# Fitting a nanobody to an acidic Photobacterium domain

The site posed a mixed chemical problem: hydrophobic side chains lay among carboxylates on a surface of strands, helices and loops. A binder had to cover the nonpolar patches without stranding charged groups away from water. The target was a regulator of ribonuclease activity B domain-containing protein from Photobacterium, and the binder was a 112-residue nanobody.

Target sequence: MKFPHDSDGEVLNRLYQDGFEFSLPTTIEFMVDFNSWPPPDKAIYALQSEFGALEFYQPEDDCLGYVLFTISDILSYELVINTQAKASDLAQEFDGVCEAWGVFIDPYTLN

Starting nanobody: EVQLVESGGGLVQAGGSLRLSCVASGISRRIIYLAWYRQPPGNERDWVATIKHRTIEYADSVKGRFTVSRDNAKNTLYLQMNSLEPEDTATYYCWDRYIGIWGQGTLVTVSS

This is the structural model for those sequences.
């Protein structure tokens, strides 16, 4: 086990044990949840300036709306933690928080 | 403990309908990216449908007959299967792309 014992580390450790290829760049999705929708322009400009193109997913009944950005890079604990922290810092004053991320997993390459 | 549990499979005559459920439990993060796969007897798993965020995609072989929906309050993904054909006979699996886990599967048998 090579990762810390928090929620992000547990996901990374599962990926490691399942044979995820950490030596190659991958597309990593990050989601910034907002308690109020839509996010104000200041939040959008800040996230766009830092992370590039954004996708917007409006709230549904029992789910918060969220803003999606991607990073193409080597997946690591440091990348996940720093990206979530930076996105949260940019969104926090507008009731936004980044604490969800994921990578594409091909079901035929993990067994 | 994170797990996916499929249910709703069974025996149905051709032309009939079934609704499968995939319940996610033990997940501390919101489920966003789930898929249905199926494994016909003696064959490999084939992709059926995917929900990614609010976008849903279907394999050509099921398009128009199968519908995916999600109940976020119950952390459940559904597969509504209509106009079933004998070729739809398979064990159906739910798969979480972000965590890389499979459910145990639920058997669907479509008789002619």
């Amino acid at each position: 086990m090579k990762f810390p014992h928090d929620s992000d580390g547990e996901v990374l450790n599962r990926l490691y044990q399942d044979g995820f290829e950490f030596s190659l760049p991958t597309t990593i999705e990050f989601m910034v949840d907002f308690n109020s929708w839509p996010p104000p322009d200041k939040a959008i400009y800040a996230l766009q300036s830092e992370f590039g193109a954004l996708e917007f997913y409006q709230p549904e009944d029992d789910c918060l709306g969220y803003v999606l950005f991607t990073i193409s890079d080597i997946l690591s604990y440091e990348l996940v933690i720093n990206t979530q922290a930076k996105a949260s810092d940019l969104a926090q004053e507008f009731d936004g928080v980044c604490e969800a991320w994921g990578v594409f997993i091909d079901p035929y390459t993990l067994n | 403990e994170v797990q996916l549990v499929e249910s709703g499979g069974g025996l149905v005559q051709a032309g009939g309908s079934l609704r499968l459920s995939c319940v996610a439990s033990g997940i501390s993060r919101r489920i966003i990216y789930l898929a249905w796969y199926r494994q016909p007897p003696g064959n490999e798993r084939d992709w059926v449908a995917t929900i990614k965020h609010r976008t849903i995609e279907y394999a050509d072989s099921v398009k128009g007959r199968f519908t995916v929906s999600r109940d976020n309050a119950k952390n459940t993904l559904y597969l509504q299967m209509n106009s079933l054909e004998p070729e739809d006979t398979a064990t159906y699996y739910c798969w979480d792309r972000y965590i890389g886990i499979w459910g145990q599967g639920t058997l669907v048998t479509v008789s002619s």

All structures, and all verdicts on whether binding rose, fell or held, came from computation rather than measurement. Numbering runs sequentially along each chain, not by an antibody scheme. Residues belong to the binder unless marked as the target's. Each candidate was built on the best design so far, called the parent.

## CDR1 and the target's strands

The first candidate had phenylalanine in place of Ile32 in CDR1, whose contacts were unknown because the starting design could not be docked reliably. This variant was predicted to engage the target more strongly, and became the parent. Phe32 lay against target Met31, Tyr66 and Ala100, where a broad ring plausibly covered more nonpolar surface than isoleucine could.

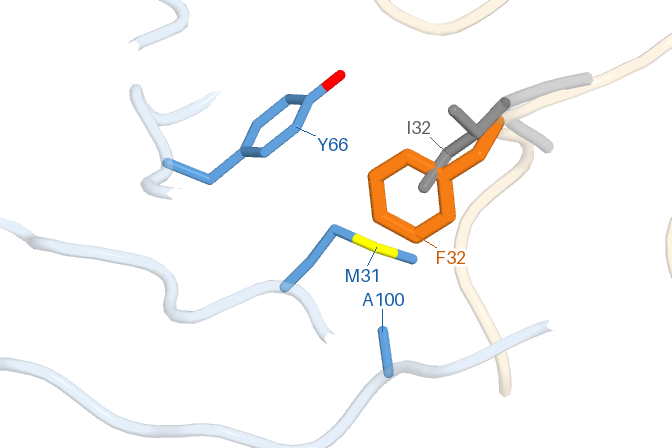
Phenylalanine in place of Ile32 near target Met31, Tyr66 and Ala100, with the old side chain gray, the new one orange and target residues blue. The close-ups each come from a single predicted structure, whose polar contacts are dashed; some don't hold up in repeat predictions, and the text doesn't count them.

## Around CDR3

Next came histidine in place of Gly100, a CDR3 residue that only grazed target Asp18 and Ile105. Predicted binding deteriorated, and the parent was kept. No dependable binding geometry emerged, perhaps because this version of the loop could not accommodate a side chain there.

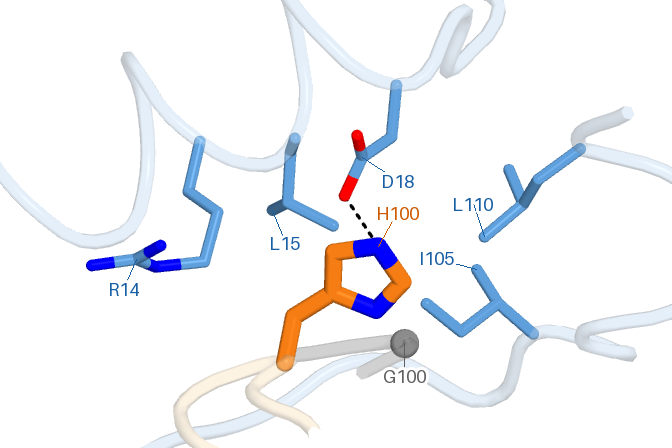
Histidine in place of Gly100, with target Arg14, Leu15, Asp18 and Ile105.

One candidate combined lysine in place of His53 in CDR2 with valine in place of Trp95 and alanine in place of Arg97 in CDR3. His53 had hydrogen-bonded to target Glu29 and Tyr66 amid several hydrophobic contacts, and Trp95 had covered target Ile105 through Pro107. Arg97 had rested on target Phe104 and shared a backbone hydrogen bond with target Ile105. In the model, the changes left the binder far worse at binding, and were discarded. Its placement became uncertain, probably because so much packing was disturbed at once.

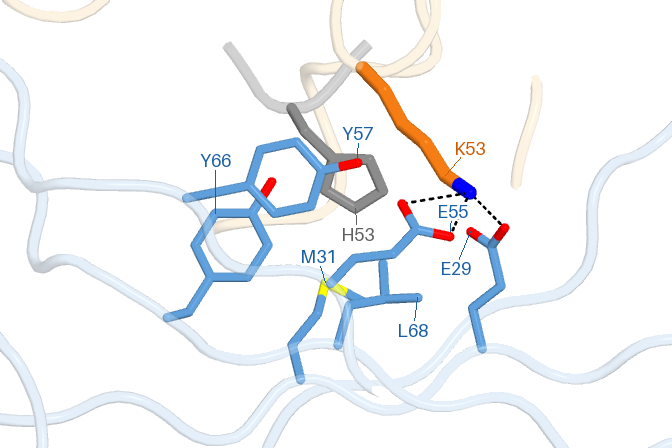
Lysine in place of His53, with target Glu29, Met31, Tyr57, Tyr66 and Leu68.

Tyrosine in place of Glu57, a CDR2 residue without a stable partner, was paired with histidine in place of the lightly touching Gly100. The pair was predicted to disfavor binding and was dropped. Again no reliable complex emerged, so the tyrosine had not rescued the histidine.

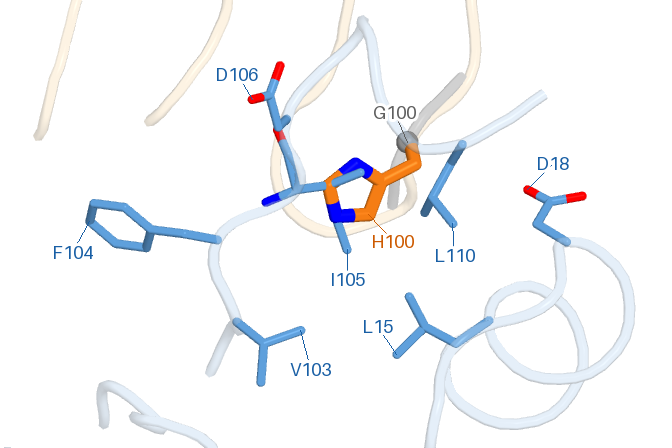
Histidine in place of Gly100, overlaid on the earlier design's pose near target Leu15, Asp18 and Ile105.

Alanine in place of Arg97, which had contacted target Phe104 and Ile105, was then combined with histidine in place of Gly100, which had skimmed target Asp18 and Ile105. This variant engaged the target far more strongly in the model and became the parent. His100 packed against target Arg14, Leu15 and Ile105, Ala97 just reached target Val103, and Tyr98 gained target Met31. Since histidine alone had been unfavorable, removing the long arginine probably let CDR3 settle with room for the ring.

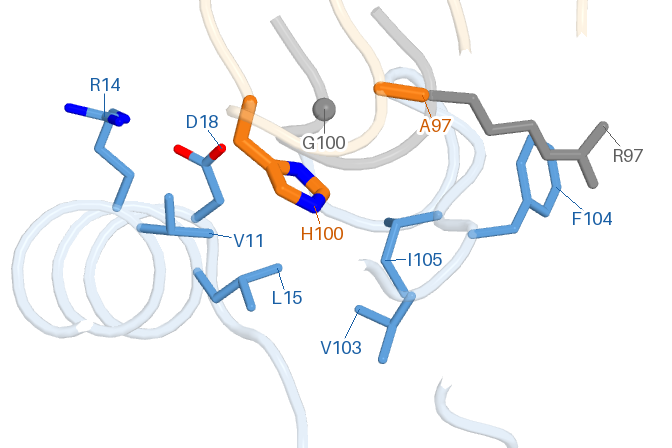
Alanine in place of Arg97 and histidine in place of Gly100, with target Arg14, Leu15, Val103 and Ile105.

Leucine in place of Tyr98 altered a CDR3 residue that hydrogen-bonded to target Glu29 and lay across target Met31, Gly102 and Val103. Computed binding fell, so tyrosine stayed. Leucine made only glancing contacts, apparently lacking both the flat face to cover the strands and the hydroxyl to meet the carboxylate.

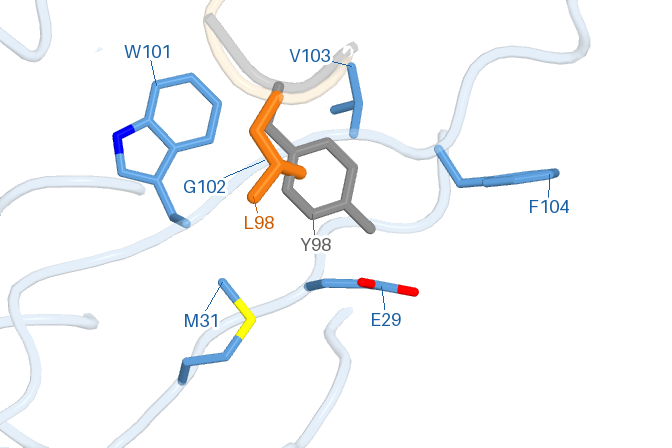
Leucine in place of Tyr98, with target Glu29, Met31, Gly102 and Val103.

The next candidate had tyrosine in place of the unengaged Glu57 and glutamine in place of Ile99, which made a backbone hydrogen bond to target Arg14. The modelled binder appeared no better or worse at binding, and the parent stood. Gln99 added a hydrogen bond to that arginine, Tyr57 found no partner, and Tyr98 lost target Val103. An exposed hydrogen bond may have gained little over contact with water.

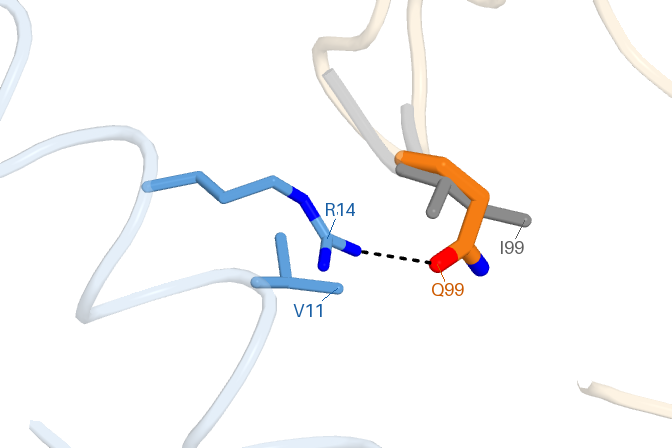
Glutamine in place of Ile99, with target Val11 and Arg14.

## CDR1 and CDR2 along the site

Leucines were tried in place of Arg29 and Arg30 in CDR1. Arg29 had touched target Ala100, while Arg30 had formed a salt bridge with target Asp33 and a hydrogen bond to the backbone of target Leu64. The changes were predicted to disfavor binding and were not kept. Leu29 had no lasting contact and Leu30 merely brushed the aspartate, suggesting that this acidic edge was poorly served by hydrocarbon.

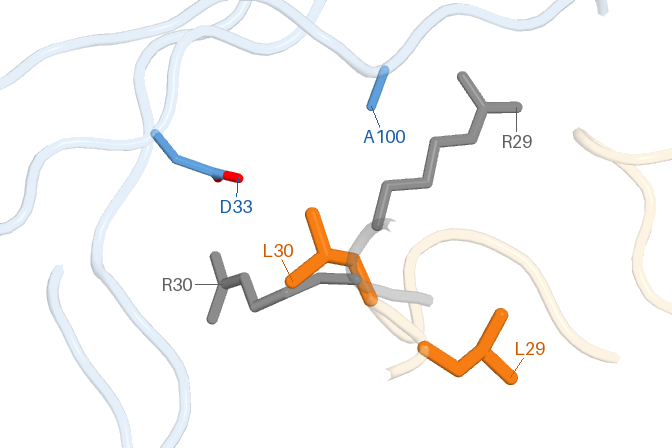
Leucines in place of Arg29 and Arg30 near target Asp33 and Ala100, with the old binder overlaid on the new pose.

Another candidate carried arginine in place of Lys52 and lysine in place of Ile56 in CDR2, plus glutamine in place of Ile99. Lys52 had formed a salt bridge with target Glu29, Ile56 had no regular partner, and Ile99 had bonded through its backbone to target Arg14. The variant was predicted to engage the target more strongly than the parent, and replaced it. Arg52 kept the bridge and added packing on target Phe104, Gln99 made its extra hydrogen bond, and Lys56 remained free. Tyr33 also gained a hydrogen bond to the backbone of target Ile105. A flat guanidinium suits a spot between a carboxylate and a ring, though no change was isolated.

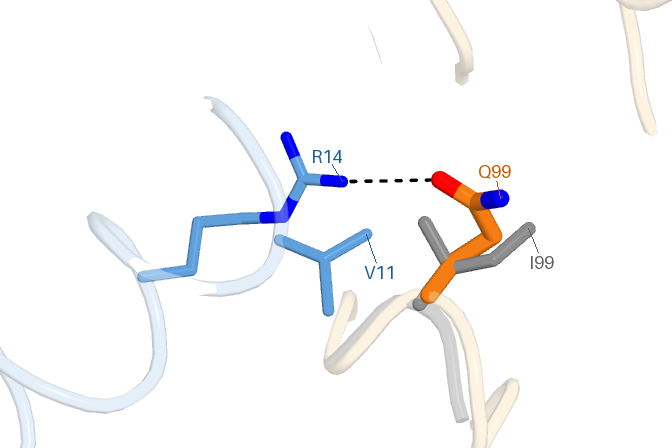
Glutamine in place of Ile99, shown beside target Val11 and Arg14.

Leucine in place of Ile31 in CDR1 came with tyrosine in place of Glu57; neither old residue had consistently touched the target. Predicted binding improved, and both changes were carried forward. Leu31 made no lasting contact, but Tyr57 now packed against target Pro107 and Tyr108, and framework Trp47 reached target Leu110. Rings pack well on proline, yet the same tyrosine had found nothing earlier, so any benefit probably depended on the surrounding changes.

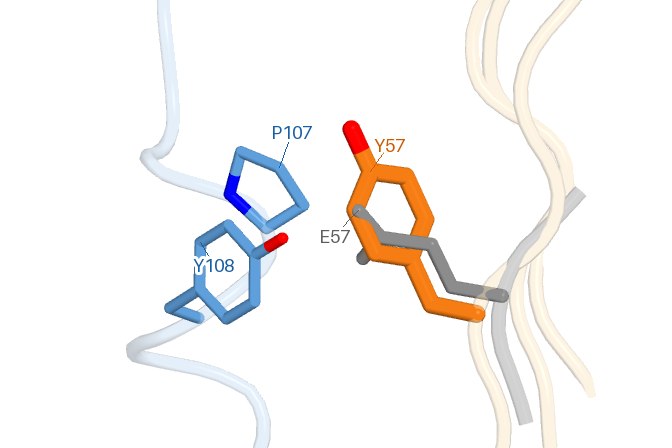
Tyrosine in place of Glu57, with target Pro107 and Tyr108.

Tyrosine in place of Phe32 was combined with lysine in place of Tyr33. Phe32 had covered target Met31, Tyr66 and Ala100, and Tyr33 had packed on target Ile105 and Leu110 while bonding to the former's backbone. In the model, the binder appeared worse at binding, and the parent remained. Tyr32 kept the packing and added a hydrogen bond to target Asp33, whereas Lys33 scarcely reached target Phe104. The lost contacts at position 33 were the likelier cause.

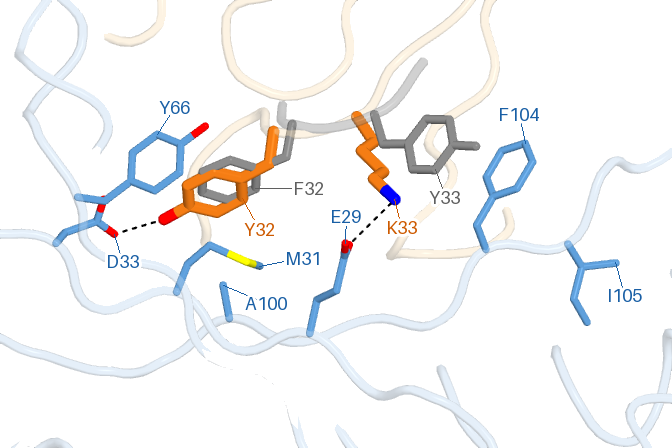
Tyrosine in place of Phe32 and lysine in place of Tyr33, with target Met31, Asp33, Tyr66, Phe104 and Ile105.

Arginine in place of Phe32, the ring on target Met31, Tyr66 and Ala100, came with valine in place of Ile101, a CDR3 residue resting on target Arg14. Their predicted influence on binding was neutral, and neither was adopted. Arg32 kept target Tyr66 and formed a salt bridge with target Asp33, Arg30 paired with target Glu99, and Val101 preserved the old contact. Charge pairing seemed to compensate for lost packing.

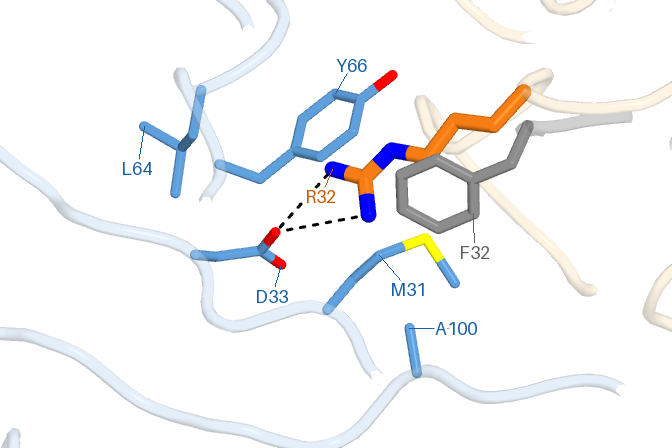
Arginine in place of Phe32, with target Met31, Asp33, Tyr66 and Ala100.

Valine in place of Phe32 and alanine in place of Tyr33 shrank the rings that covered the target's Met31 patch and its Ile105 and Leu110, respectively. This variant was computed to engage the target less strongly and was set aside. Val32 retained only target Met31, and Ala33 grazed target Phe104. Both were probably too short to fill the space.

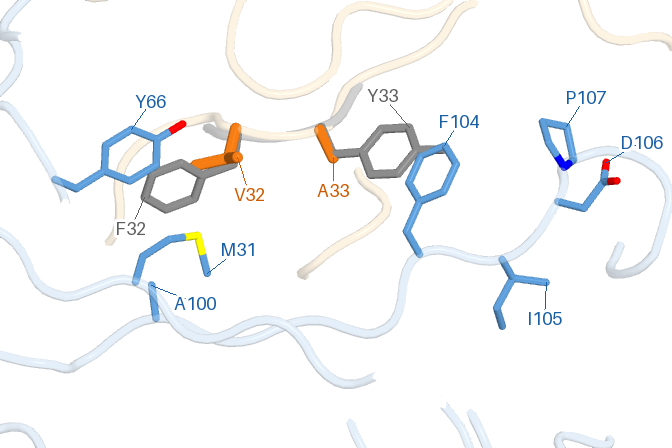
Valine in place of Phe32 and alanine in place of Tyr33, with target Met31, Tyr66, Ala100, Phe104 and Ile105.

In CDR2, lysine in place of Arg54 was paired with phenylalanine in place of Tyr57. Arg54 had made a salt bridge with target Glu60 and hydrogen bonds to target Tyr66 and the backbone of target Gln58; the binder's Tyr57 had lain on target Pro107 and Tyr108. Modelled binding deteriorated, leaving the parent unchanged. Phe57 kept its packing, but Lys54 touched only the target's Tyr57. Positive charge apparently could not substitute for arginine's spread of hydrogen-bond donors.

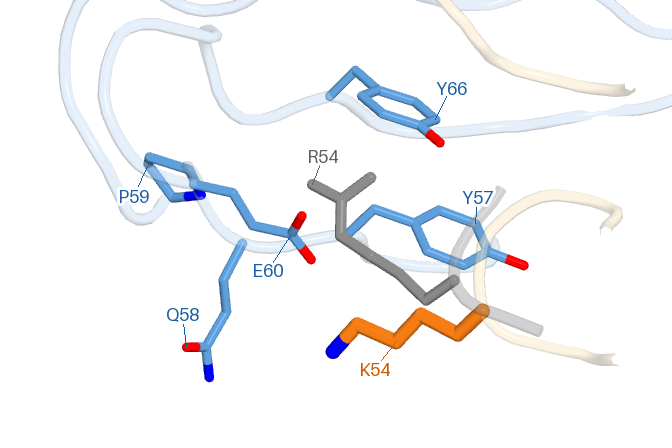
Lysine in place of Arg54, with target Tyr57, Gln58, Glu60 and Tyr66.

## The target's C-terminal stretch and neighboring surfaces

Tryptophan in place of the binder's Tyr57, which sat on target Pro107 and Tyr108, accompanied valine in place of Ala97, which just touched target Ile105. The model left the binder no better or worse at binding, so the parent was retained. Trp57 added a hydrogen bond to target Tyr108 and Val97 packed on target Ile105, but Trp95 lost target Ile105 and Leu110. The added bulk seemed merely to redistribute contact.

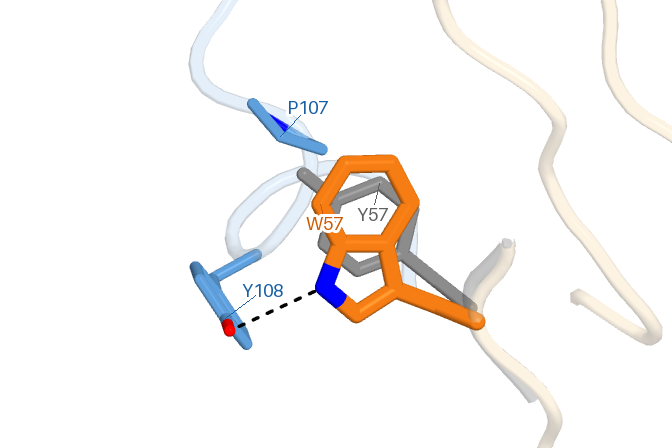
Tryptophan in place of the binder's Tyr57, with target Pro107 and Tyr108.

Glutamine in place of His100 changed a residue that packed on target Leu15. It was predicted to disfavor binding, and histidine was kept. Gln100 still touched that leucine, so local contacts did not explain the result, although Arg29, Arg30 and Thr50 each lost an interaction elsewhere.

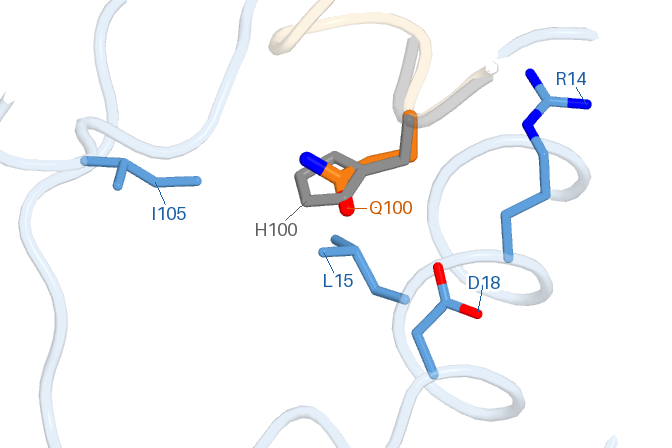
Glutamine in place of His100, with target Arg14, Leu15, Asp18 and Ile105.

Asparagine in place of Arg30 came with glycine in place of Tyr33. The arginine had held target Asp33, Leu64 and Tyr66, and the tyrosine had held target Ile105 and Leu110. The variant was expected to engage the target less strongly and was not pursued. Neither new residue kept a stable contact and the binder shifted position, suggesting that the old pair had helped fix its orientation.

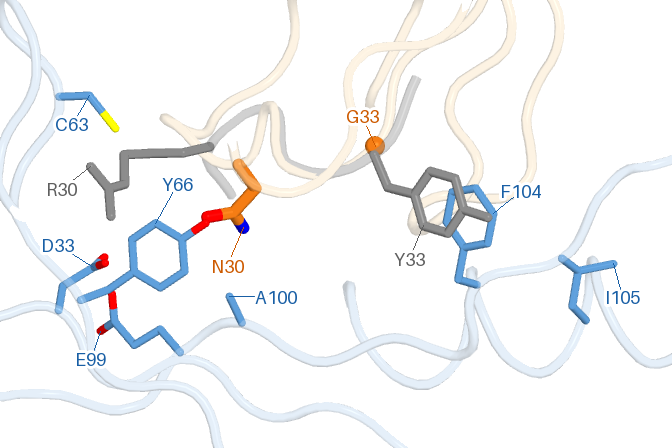
Asparagine in place of Arg30 and glycine in place of Tyr33, with target Asp33, Tyr66, Phe104 and Ile105.

Phenylalanines were placed at the binder's Tyr57, which packed on target Pro107 and Tyr108, and Tyr98, which hydrogen-bonded to target Glu29 and covered target Met31 and Gly102. Predicted binding declined, and both tyrosines stayed. Phe98 still packed on the strands but could not make the hydrogen bond, and Phe57 lost its contacts. Either loss could have contributed, although phenylalanine at 57 had packed in an earlier candidate.

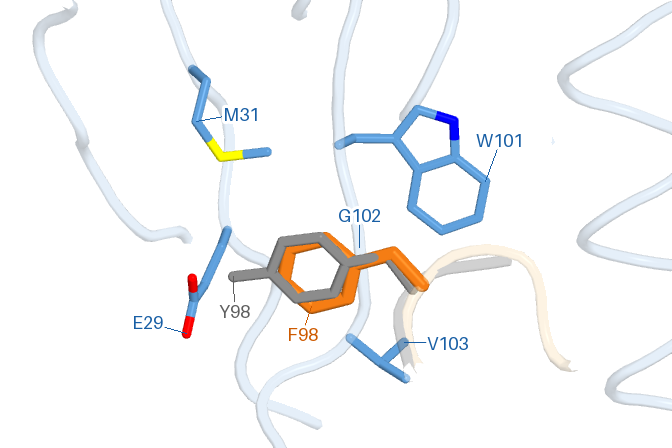
Phenylalanine in place of Tyr98, with target Glu29, Met31, Trp101 and Gly102.

## The whole interface

The best design overall was the candidate that introduced Leu31 and Tyr57, on top of Phe32, Arg52, Lys56, Ala97, Gln99 and His100. It was predicted to bind far better than the start, with a confidently modelled interface.

Final nanobody: EVQLVESGGGLVQAGGSLRLSCVASGISRRLFYLAWYRQPPGNERDWVATIRHRTKYYADSVKGRFTVSRDNAKNTLYLQMNSLEPEDTATYYCWDAYQHIWGQGTLVTVSS

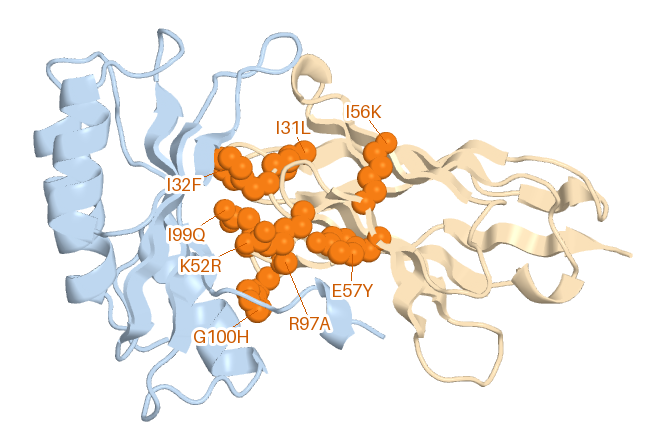
The final complex, with the target pale blue, the binder pale orange and side chains that differ from the start as orange spheres.

The predictions favored rings over the target's nonpolar patches: Phe32 and His53 around target Met31 and Tyr66, Tyr33 and Trp95 on target Ile105 and Leu110, and tyrosine or tryptophan at 57 against target Pro107 and Tyr108. Position 98 was best served by tyrosine, which both packed and bonded to target Glu29. Arginines at 30, 52 and 54 met target Asp33, Glu29 and Glu60, and arginine also seemed tolerable at 32. His100 was favored against target Leu15 once position 97 was small.

The predictions argued against pairing His100 with Arg97, replacing His100 with glutamine, or putting leucine at 98. With less certainty, since these changes came in groups, they also discouraged shrinking the CDR1 rings, removing tyrosine's hydroxyl at 98, and trading the arginines at the acidic edge for leucine, asparagine or even lysine.